The target is a bacterial ComF family protein.

Target sequence: MPVFDRTFAGFIYSQPTQGLIQRFKFHGDLAAGRLLSTRLAEELQHSIREWPECMLPVPLHWLRQWRRGFNQAELIARDVAHALALEYQNVLKRTRATQSQSELPARQRAGNVRGAFSLRSVDQLPSHVALVDDVMTTGTTLNECARVLKNSGVERVDVWVVARA

Starting nanobody, numbered sequentially along the chain: QVQLQESGGGLVQPGGSLRLSCAASGLTSSIYLMSWYRQAPGKERELVATTYSPDDLIQYADSVKGRFTISRDNAKNTVSLQMNSLKPEDTAVYYCNLFTLSSGIISEYWGQGTQVTVSS

Predicted complex (target, then binder):
């Protein structure tokens, strides 16, 4: 059972959205990212009645971010925050490299991410935050991030993703 | 029925220039993303240039940066690629790609491609 509260998604993960996400994530197509973020922001404006105090992008491991040159979740968060006049913070970090969730059977995904995330040193987190990521499949990664946040005292953790499987 | 027609390809010597054009017809939705891709024989299709219509975001592949310029004419639903200082490695079939967004629905369209050959 996930510990995050509500999930909002711009799309169901299917074509042509699937191809557009792949262009953004794996081929550095930042314009594709901008389109996806525009749609997510539109959906959030339509659907949300209680706004979080800040957005928290799901981090990549520092080595993968260095090799790729960007974190797609952070770019989505930045574009959405700009469109919605919200703040975002990079308060989560990935403390160890993990296998891609798409490469693992579902029963192994929770164990793969346990202990993989921690908080950077911050004075105080707000009571209501939104995790931001590109795609949610099983939600295992998002659930581990939410566990870390709620263990630190955050009351409500919503999930904002471009696409949901 | 939406159709994309590329034009402007051909044979050119190294150092030369070509201008590709892609005209879209039959559209009933706004174009948000316009891109040029290319595919050389035996290679995967790769992004060359892309532009996001609602703002001025333009992005180029590193291999063409400074030599190629993407532009658009929204009134005519046309995207163009000015290709200068052409090299043999630019030889490929060039494809126009665009996405529309209407009422939360994204649609993708591809042209049939135009051949660019750079050879002495």
């Amino acid at each position: 059972m996930p510990v995050f509260d509500r999930t909002f998604a711009g799309f169901i993960y299917s074509q042509p959205t699937q191809g557009l996400i792949q262009r953004f994530k794996f081929h550095g197509d930042l314009a594709a990212g901008r389109l996806l973020s525009t749609r997510l922001a539109e959906e959030l404006q339509h659907s949300i009645r209680e706004w979080p105090e800040c957005m928290l992008p799901v981090p990549l491991h520092w080595l993968r971010q260095w090799r790729r040159g960007f974190n797609q979740a952070e770019l989505i968060a930045r574009d959405v925050a700009h469109a919605l006049a919200l703040e975002y913070q990079n308060v989560l970090k990935r403390t160890r490299a993990t296998q891609s969730q798409s490469e693992l059977p579902a029963r192994q995904r929770a164990g793969n991410v346990r202990g993989a995330f921690s908080l950077r040193s911050v004075d105080q987190l707000p009571s209501h935050v939104a995790l931001v990521d590109d795609v949610m499949t099983t939600g295992t990664t998002l659930n581990e991030c939410a566990r870390v946040l709620k263990n630190s005292g955050v009351e409500r953790v919503d999930v904002w993703v471009v696409a949901r499987a | 029925q939406v159709q994309l027609q590329e034009s402007g390809g051909g044979l050119v010597q190294p150092g030369g220039s070509l201008r590709l054009s892609c005209a879209a017809s039959g559209l009933t939705s706004s174009i948000y993303l316009m891109s040029w891709y290319r595919q050389a024989p035996g290679k995967e299709r790769e992004l060359v240039a892309t532009t996001y219509s609602p703002d001025d975001l333009i992005q180029y592949a590193d291999s063409v940066k400074g030599r190629f310029t993407i532009s658009r004419d929204n009134a005519k639903n046309t995207v163009s690629l000015q290709m200068n200082s052409l090299k043999p490695e630019d030889t490929a079939v060039y494809y126009c790609n665009l996405f529309t967004l209407s009422s939360g629905i994204i649609s993708e369209y591809w042209g049939q491609g135009t051949q660019v050959t750079v050879s002495s």

Every structure and binding effect described here is a computational prediction, not a measurement.

## Round 1: L33→Q and Y52→K

We edit the binder with L33→Q in CDR1 and Y52→K in CDR2, and predicted affinity decreases sharply. Originally, L33 lies against the target's A31, A32 and L35, while Y52 covers its R34 and L35 and hydrogen-bonds to its T38. The variant cannot be placed reliably. Lost hydrophobic contact is a plausible cause, but we cannot separate the edits.

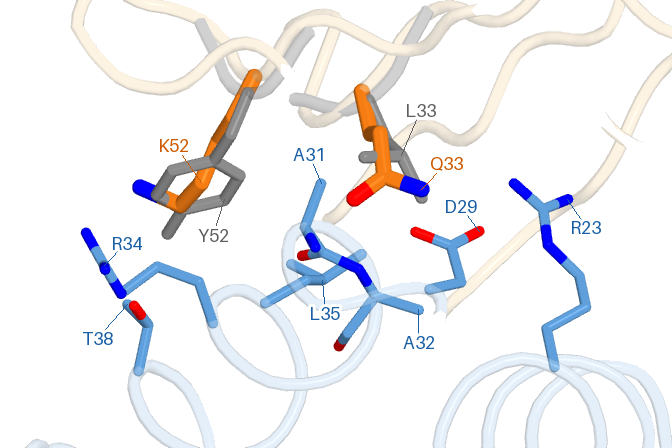
L33→Q and Y52→K laid onto the earlier pose near target A31, R34 and L35, with old side chains gray, new ones orange and target residues blue. Each close-up shows one of several predicted models, with close polar atoms joined by dashes; the description keeps to bonds found in a majority of the models.

## Round 2: I31→Y

With I31→Y in CDR1, predicted affinity stays about level. The isoleucine has no consistent partner, whereas the longer tyrosine reaches the target's T38. That peripheral contact apparently adds little, and the starting sequence remains our working design.

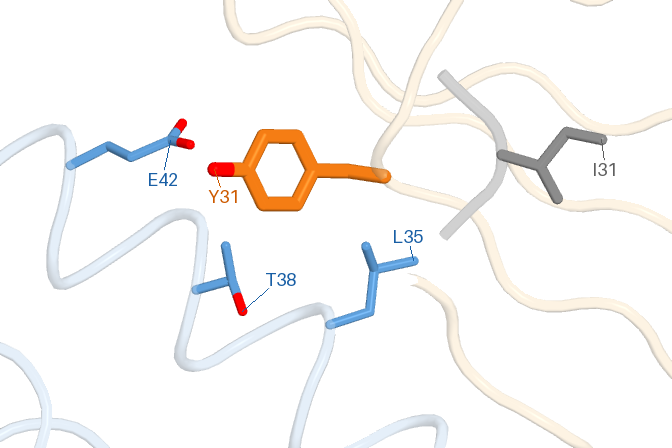
I31→Y near target L35, T38 and E42, with the old binder laid onto the new pose.

## Round 3: L33→N

L33→N is expected to bind about as well as the working design. Asparagine keeps leucine's contacts with target A31 and L35, gives up A32, and hydrogen-bonds to the A31 backbone. Target R23 loses its hydrogen bond with binder S35 but gains a salt bridge with binder E108. These exchanges may balance out, and we keep leucine.

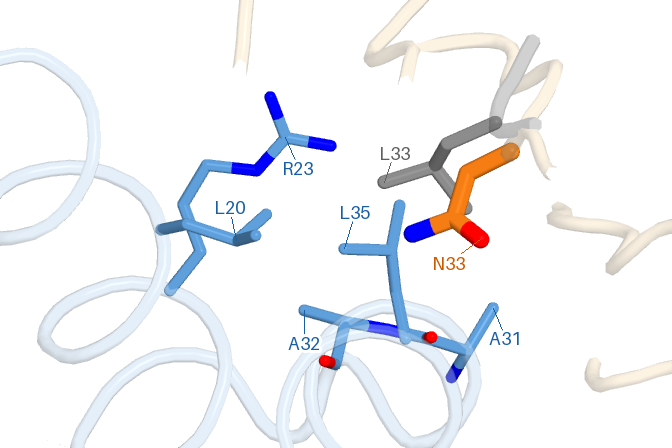
L33→N beside target A31, A32 and L35.

## Round 4: T50→K

Next comes T50→K in CDR2, which is expected to be a weaker binder. Lysine retains threonine's contact with target A31 and adds a salt bridge to target D29. However, binder S35 loses its hydrogen bond to target R23, and binder L47 parts from D29. The long side chain probably disturbs its neighbours more than the charge pair repays.

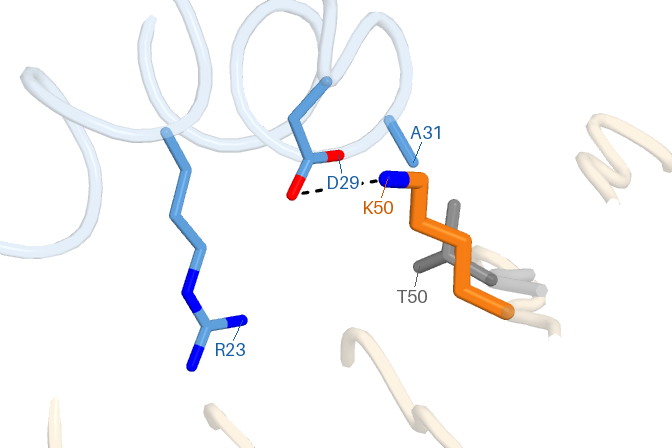
T50→K with target R23, D29 and A31.

## Round 5: E108→N

Predicted affinity is essentially unchanged by E108→N in CDR3. Both side chains rest against the target's P16, so this contact seems not to need a negative charge. The working design keeps glutamate.

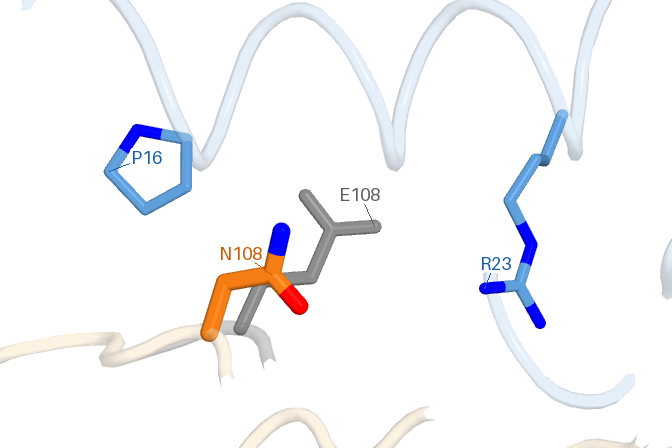
E108→N near target P16 and R23.

## Round 6: N97→Y and S107→T

Two CDR3 edits, N97→Y and S107→T, give what is expected to be a much weaker binder. Beforehand, N97 hydrogen-bonds to the target's R23, and S107 only grazes its P16. No dependable pose emerges afterwards. A bulky ring may crowd the arginine, which binder S35 and Y37 also hold, although neither edit is tried alone.

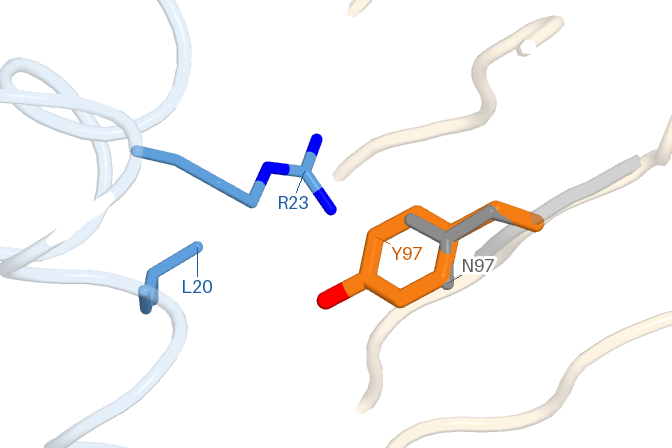
N97→Y laid onto the earlier pose, near target L20 and R23.

## Round 7: Y52→L

When we make Y52→L, predicted affinity increases. Leucine preserves tyrosine's contacts with target R34 and L35 while giving up the hydrogen bond to T38. Nearby, binder L47 now meets target R23, and binder L57 meets target L30. A compact hydrophobic side chain may let this face settle better against the helix. This becomes the working design.

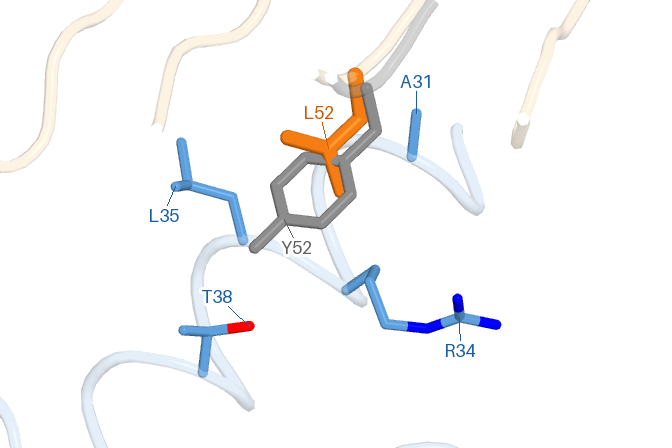
Y52→L beside target R34, L35 and T38.

## Round 8: L52→E and G104→L

Combining L52→E with G104→L in CDR3 brings a large decrease in predicted affinity. In the working design, L52 lies on target R34 and L35, and G104 just brushes target F11 and R39. The variant has no trustworthy pose. Glutamate may suit the hydrophobic patch poorly, or replacing glycine may strain the loop. We discard both.

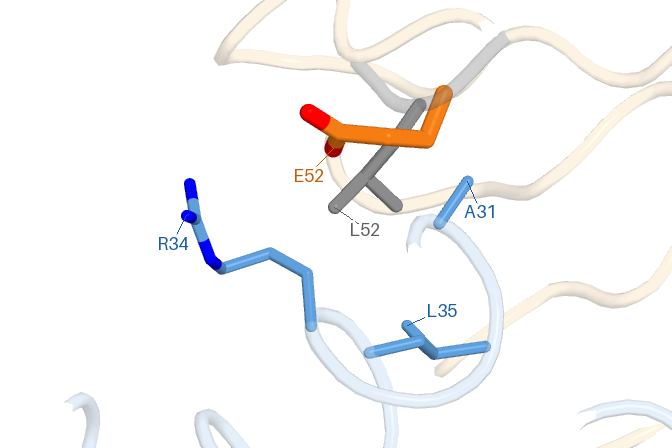
L52→E with target A31, R34 and L35.

## Round 9: Q59→H and S102→E

The variant with Q59→H in CDR2 and S102→E in CDR3 is expected to be a stronger binder. Glutamine touches target D29 and L30; histidine stays on D29 and hydrogen-bonds to the backbone of target H27 and G28. Binder T50 also gains a hydrogen bond to D29. Position 102 has no lasting contact before or after. A better grip on the target's loop is a reasonable explanation, but the edits are not isolated, and both join the working design.

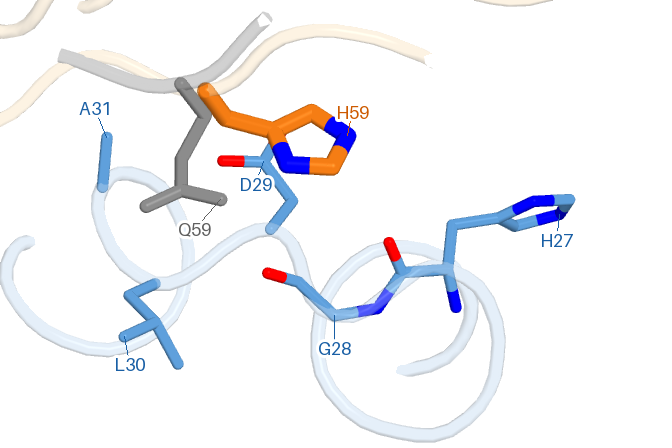
Q59→H beside target H27, G28, D29 and L30.

## Round 10: S35→P and L57→V

Predicted affinity decreases steeply with S35→P in CDR1 and L57→V in CDR2. Proline lacks serine's hydroxyl and scarcely reaches target R23, which also loses its hydrogen bonds with binder T50 and N97. Valine keeps leucine's contact with target A31 but trades R34 for L30. The unravelling around R23 is the likelier cause, though either edit could contribute, and we keep neither.

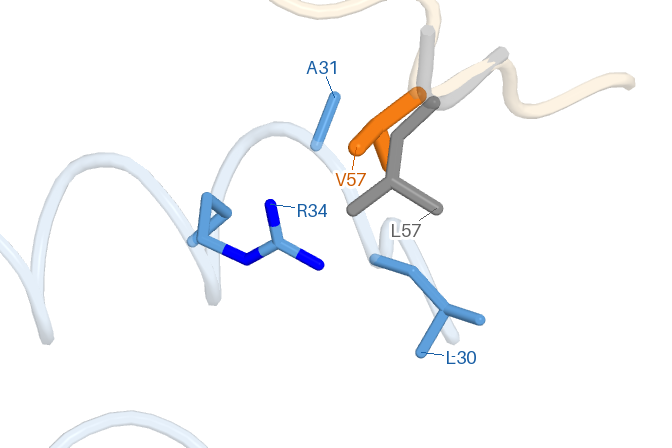
L57→V near target L30, A31 and R34.

## Round 11: L52→W

L52→W is expected to make a weaker binder. Tryptophan touches target R34 and L35, just as leucine does, but binder D55 no longer lies as closely against R34. The large ring finds no new partner and may get in its neighbour's way, so leucine stays.

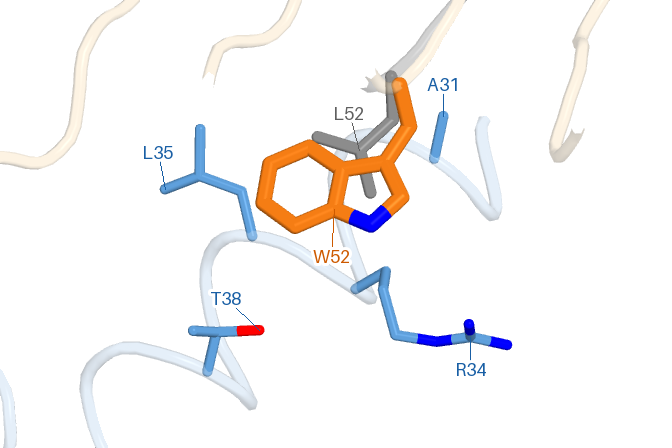
L52→W with target R34, L35 and T38.

## Round 12: D55→W

After D55→W in CDR2, predicted affinity is about where it was. Aspartate's salt bridge with target R34 disappears, but tryptophan still lies against that arginine. Contact with the ring may compensate for the lost charge pair. With no clear gain, we retain aspartate.

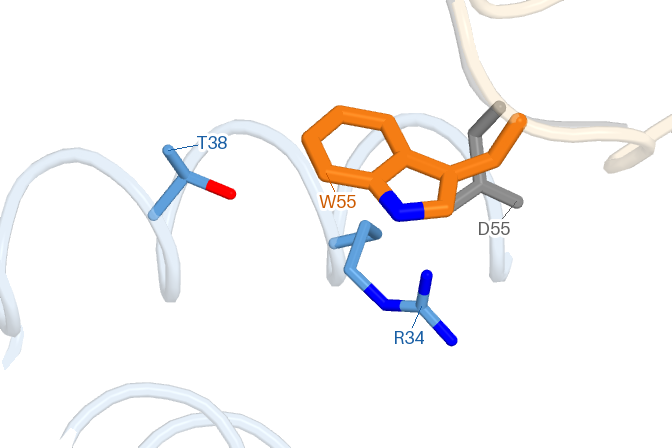
D55→W near target R34 and T38.

## Round 13: I106→L

For I106→L in CDR3, predicted affinity increases. Isoleucine contacts target F11 and L20; leucine keeps both and adds P16 and T17. Binder L101 now reaches F11 too. The two side chains are isomers, so the gain probably comes from shape, with leucine's more distant branch fitting this largely hydrophobic patch. We carry it into the working design.

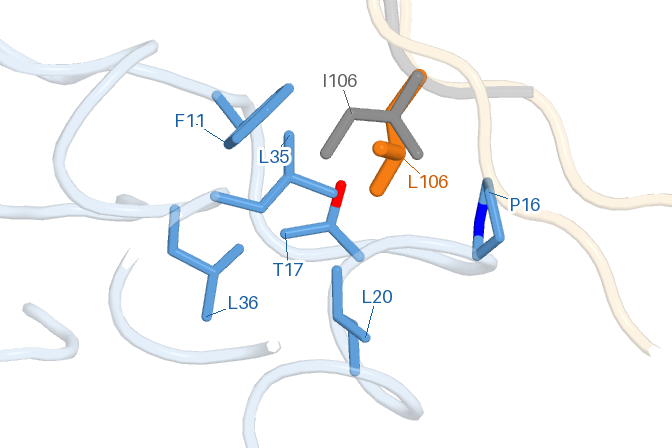
I106→L among target F11, P16, T17 and L20.

## Round 14: L101→V and E108→R

With L101→V and E108→R, both in CDR3, we expect a weaker binder. L101 spans target F11, L35 and R39, but the shorter valine reaches only R39. Arginine touches target P16, as glutamate does. The lost hydrophobic contacts could explain the result, although the charge reversal may also matter beside a target rich in arginine. Neither edit is kept.

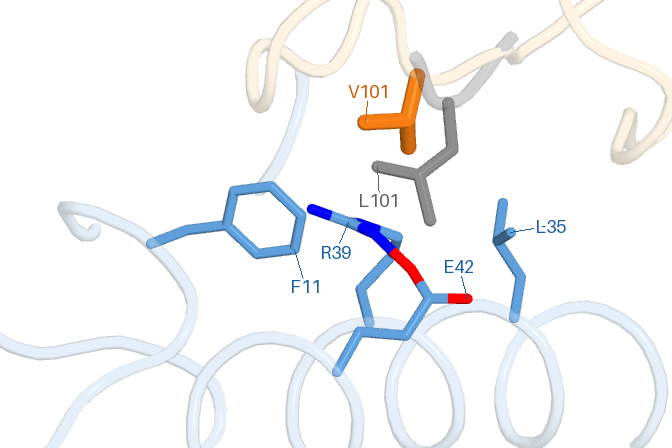
L101→V near target F11, L35 and R39.

## Round 15: L52→Y and L57→S

The pair L52→Y and L57→S leaves predicted affinity roughly unchanged. Tyrosine keeps the contacts with target R34 and L35 and restores the hydrogen bond to T38, while serine holds target A31 but loses R34. Leucine outperformed tyrosine in round 7, so the preference at 52 may depend on its surroundings. The working design keeps both leucines.

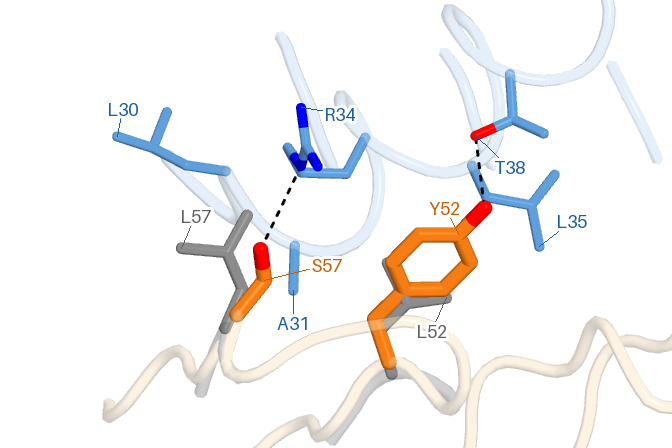
L52→Y and L57→S with target A31, R34, L35 and T38.

## Round 16: T50→H

Predicted affinity decreases with T50→H. Threonine now hydrogen-bonds to both target R23 and D29; histidine keeps only the bond to D29 and adds contact with A31. Binder S35 loses its bond to R23, and binder L47 loses both R23 and D29. As with lysine, a larger side chain seems to disrupt this cluster, so threonine remains.

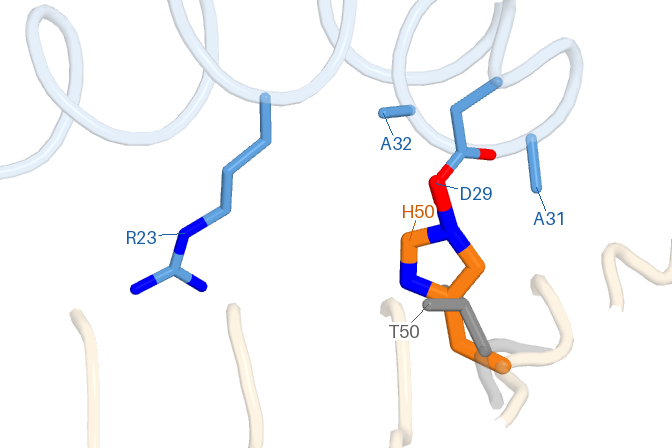
T50→H with target R23, D29 and A31.

## Round 17: L106→E

The L106→E variant is expected to be a far weaker binder. Of leucine's target partners, F11, P16, T17 and L20, glutamate retains only F11. Farther away, binder L47 and T50 lose contact with target D29. A charge on this hydrophobic patch is probably costly and may shift the whole binder. We keep leucine.

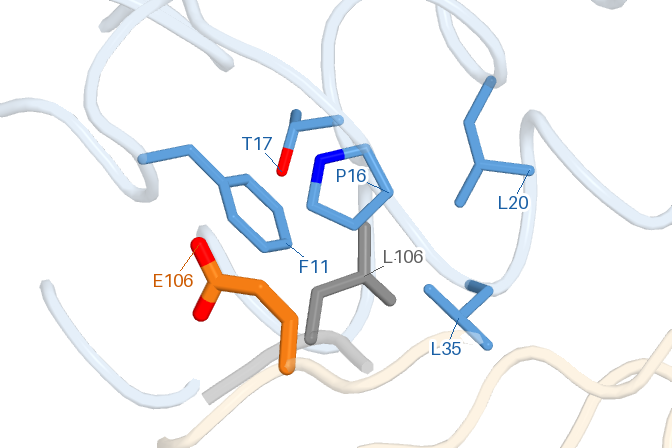
L106→E near target F11, P16, T17 and L20.

## What this target wants

The best design is the working design from round 13, carrying Y52→L, Q59→H, S102→E and I106→L. It has a confidently modelled interface and is expected to be a much stronger binder than the start.

Final sequence: QVQLQESGGGLVQPGGSLRLSCAASGLTSSIYLMSWYRQAPGKERELVATTLSPDDLIHYADSVKGRFTISRDNAKNTVSLQMNSLKPEDTAVYYCNLFTLESGILSEYWGQGTQVTVSS

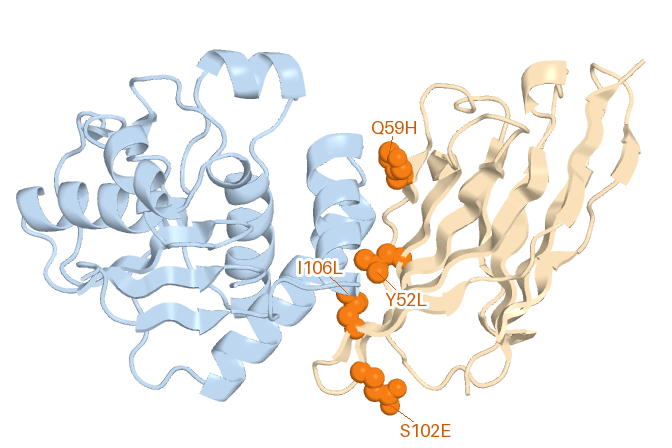
The final complex, with the target pale blue, the binder pale orange and the side chains that differ from the start as orange spheres.

The predictions favor a polar cluster around the target's R23, with hydrogen bonds from binder S35, Y37, T50 and N97. Position 50 does best as a small polar residue; lysine and histidine lower predicted affinity despite engaging target D29. Binder H59 grips the neighbouring target loop, though its benefit is seen only together with E102.

On either side, the predictions favor well-fitted hydrophobic side chains. Binder L106 covers target F11, P16, T17 and L20, supported by binder F99 and L101. Binder L33, L52 and L57 line the target helix from A31 to L35, where leucine at 52 does better than tryptophan and, as a single edit, better than tyrosine. Binder positions 31, 33, 55 and 108 each tolerate a substitution without a clear gain.

The predictions argue against glutamate at 106, extra bulk at 50 and tryptophan at 52. Less certainly, because these come from paired edits, they also argue against a charge at 52, proline at 35, tyrosine at 97 and a shorter side chain at 101.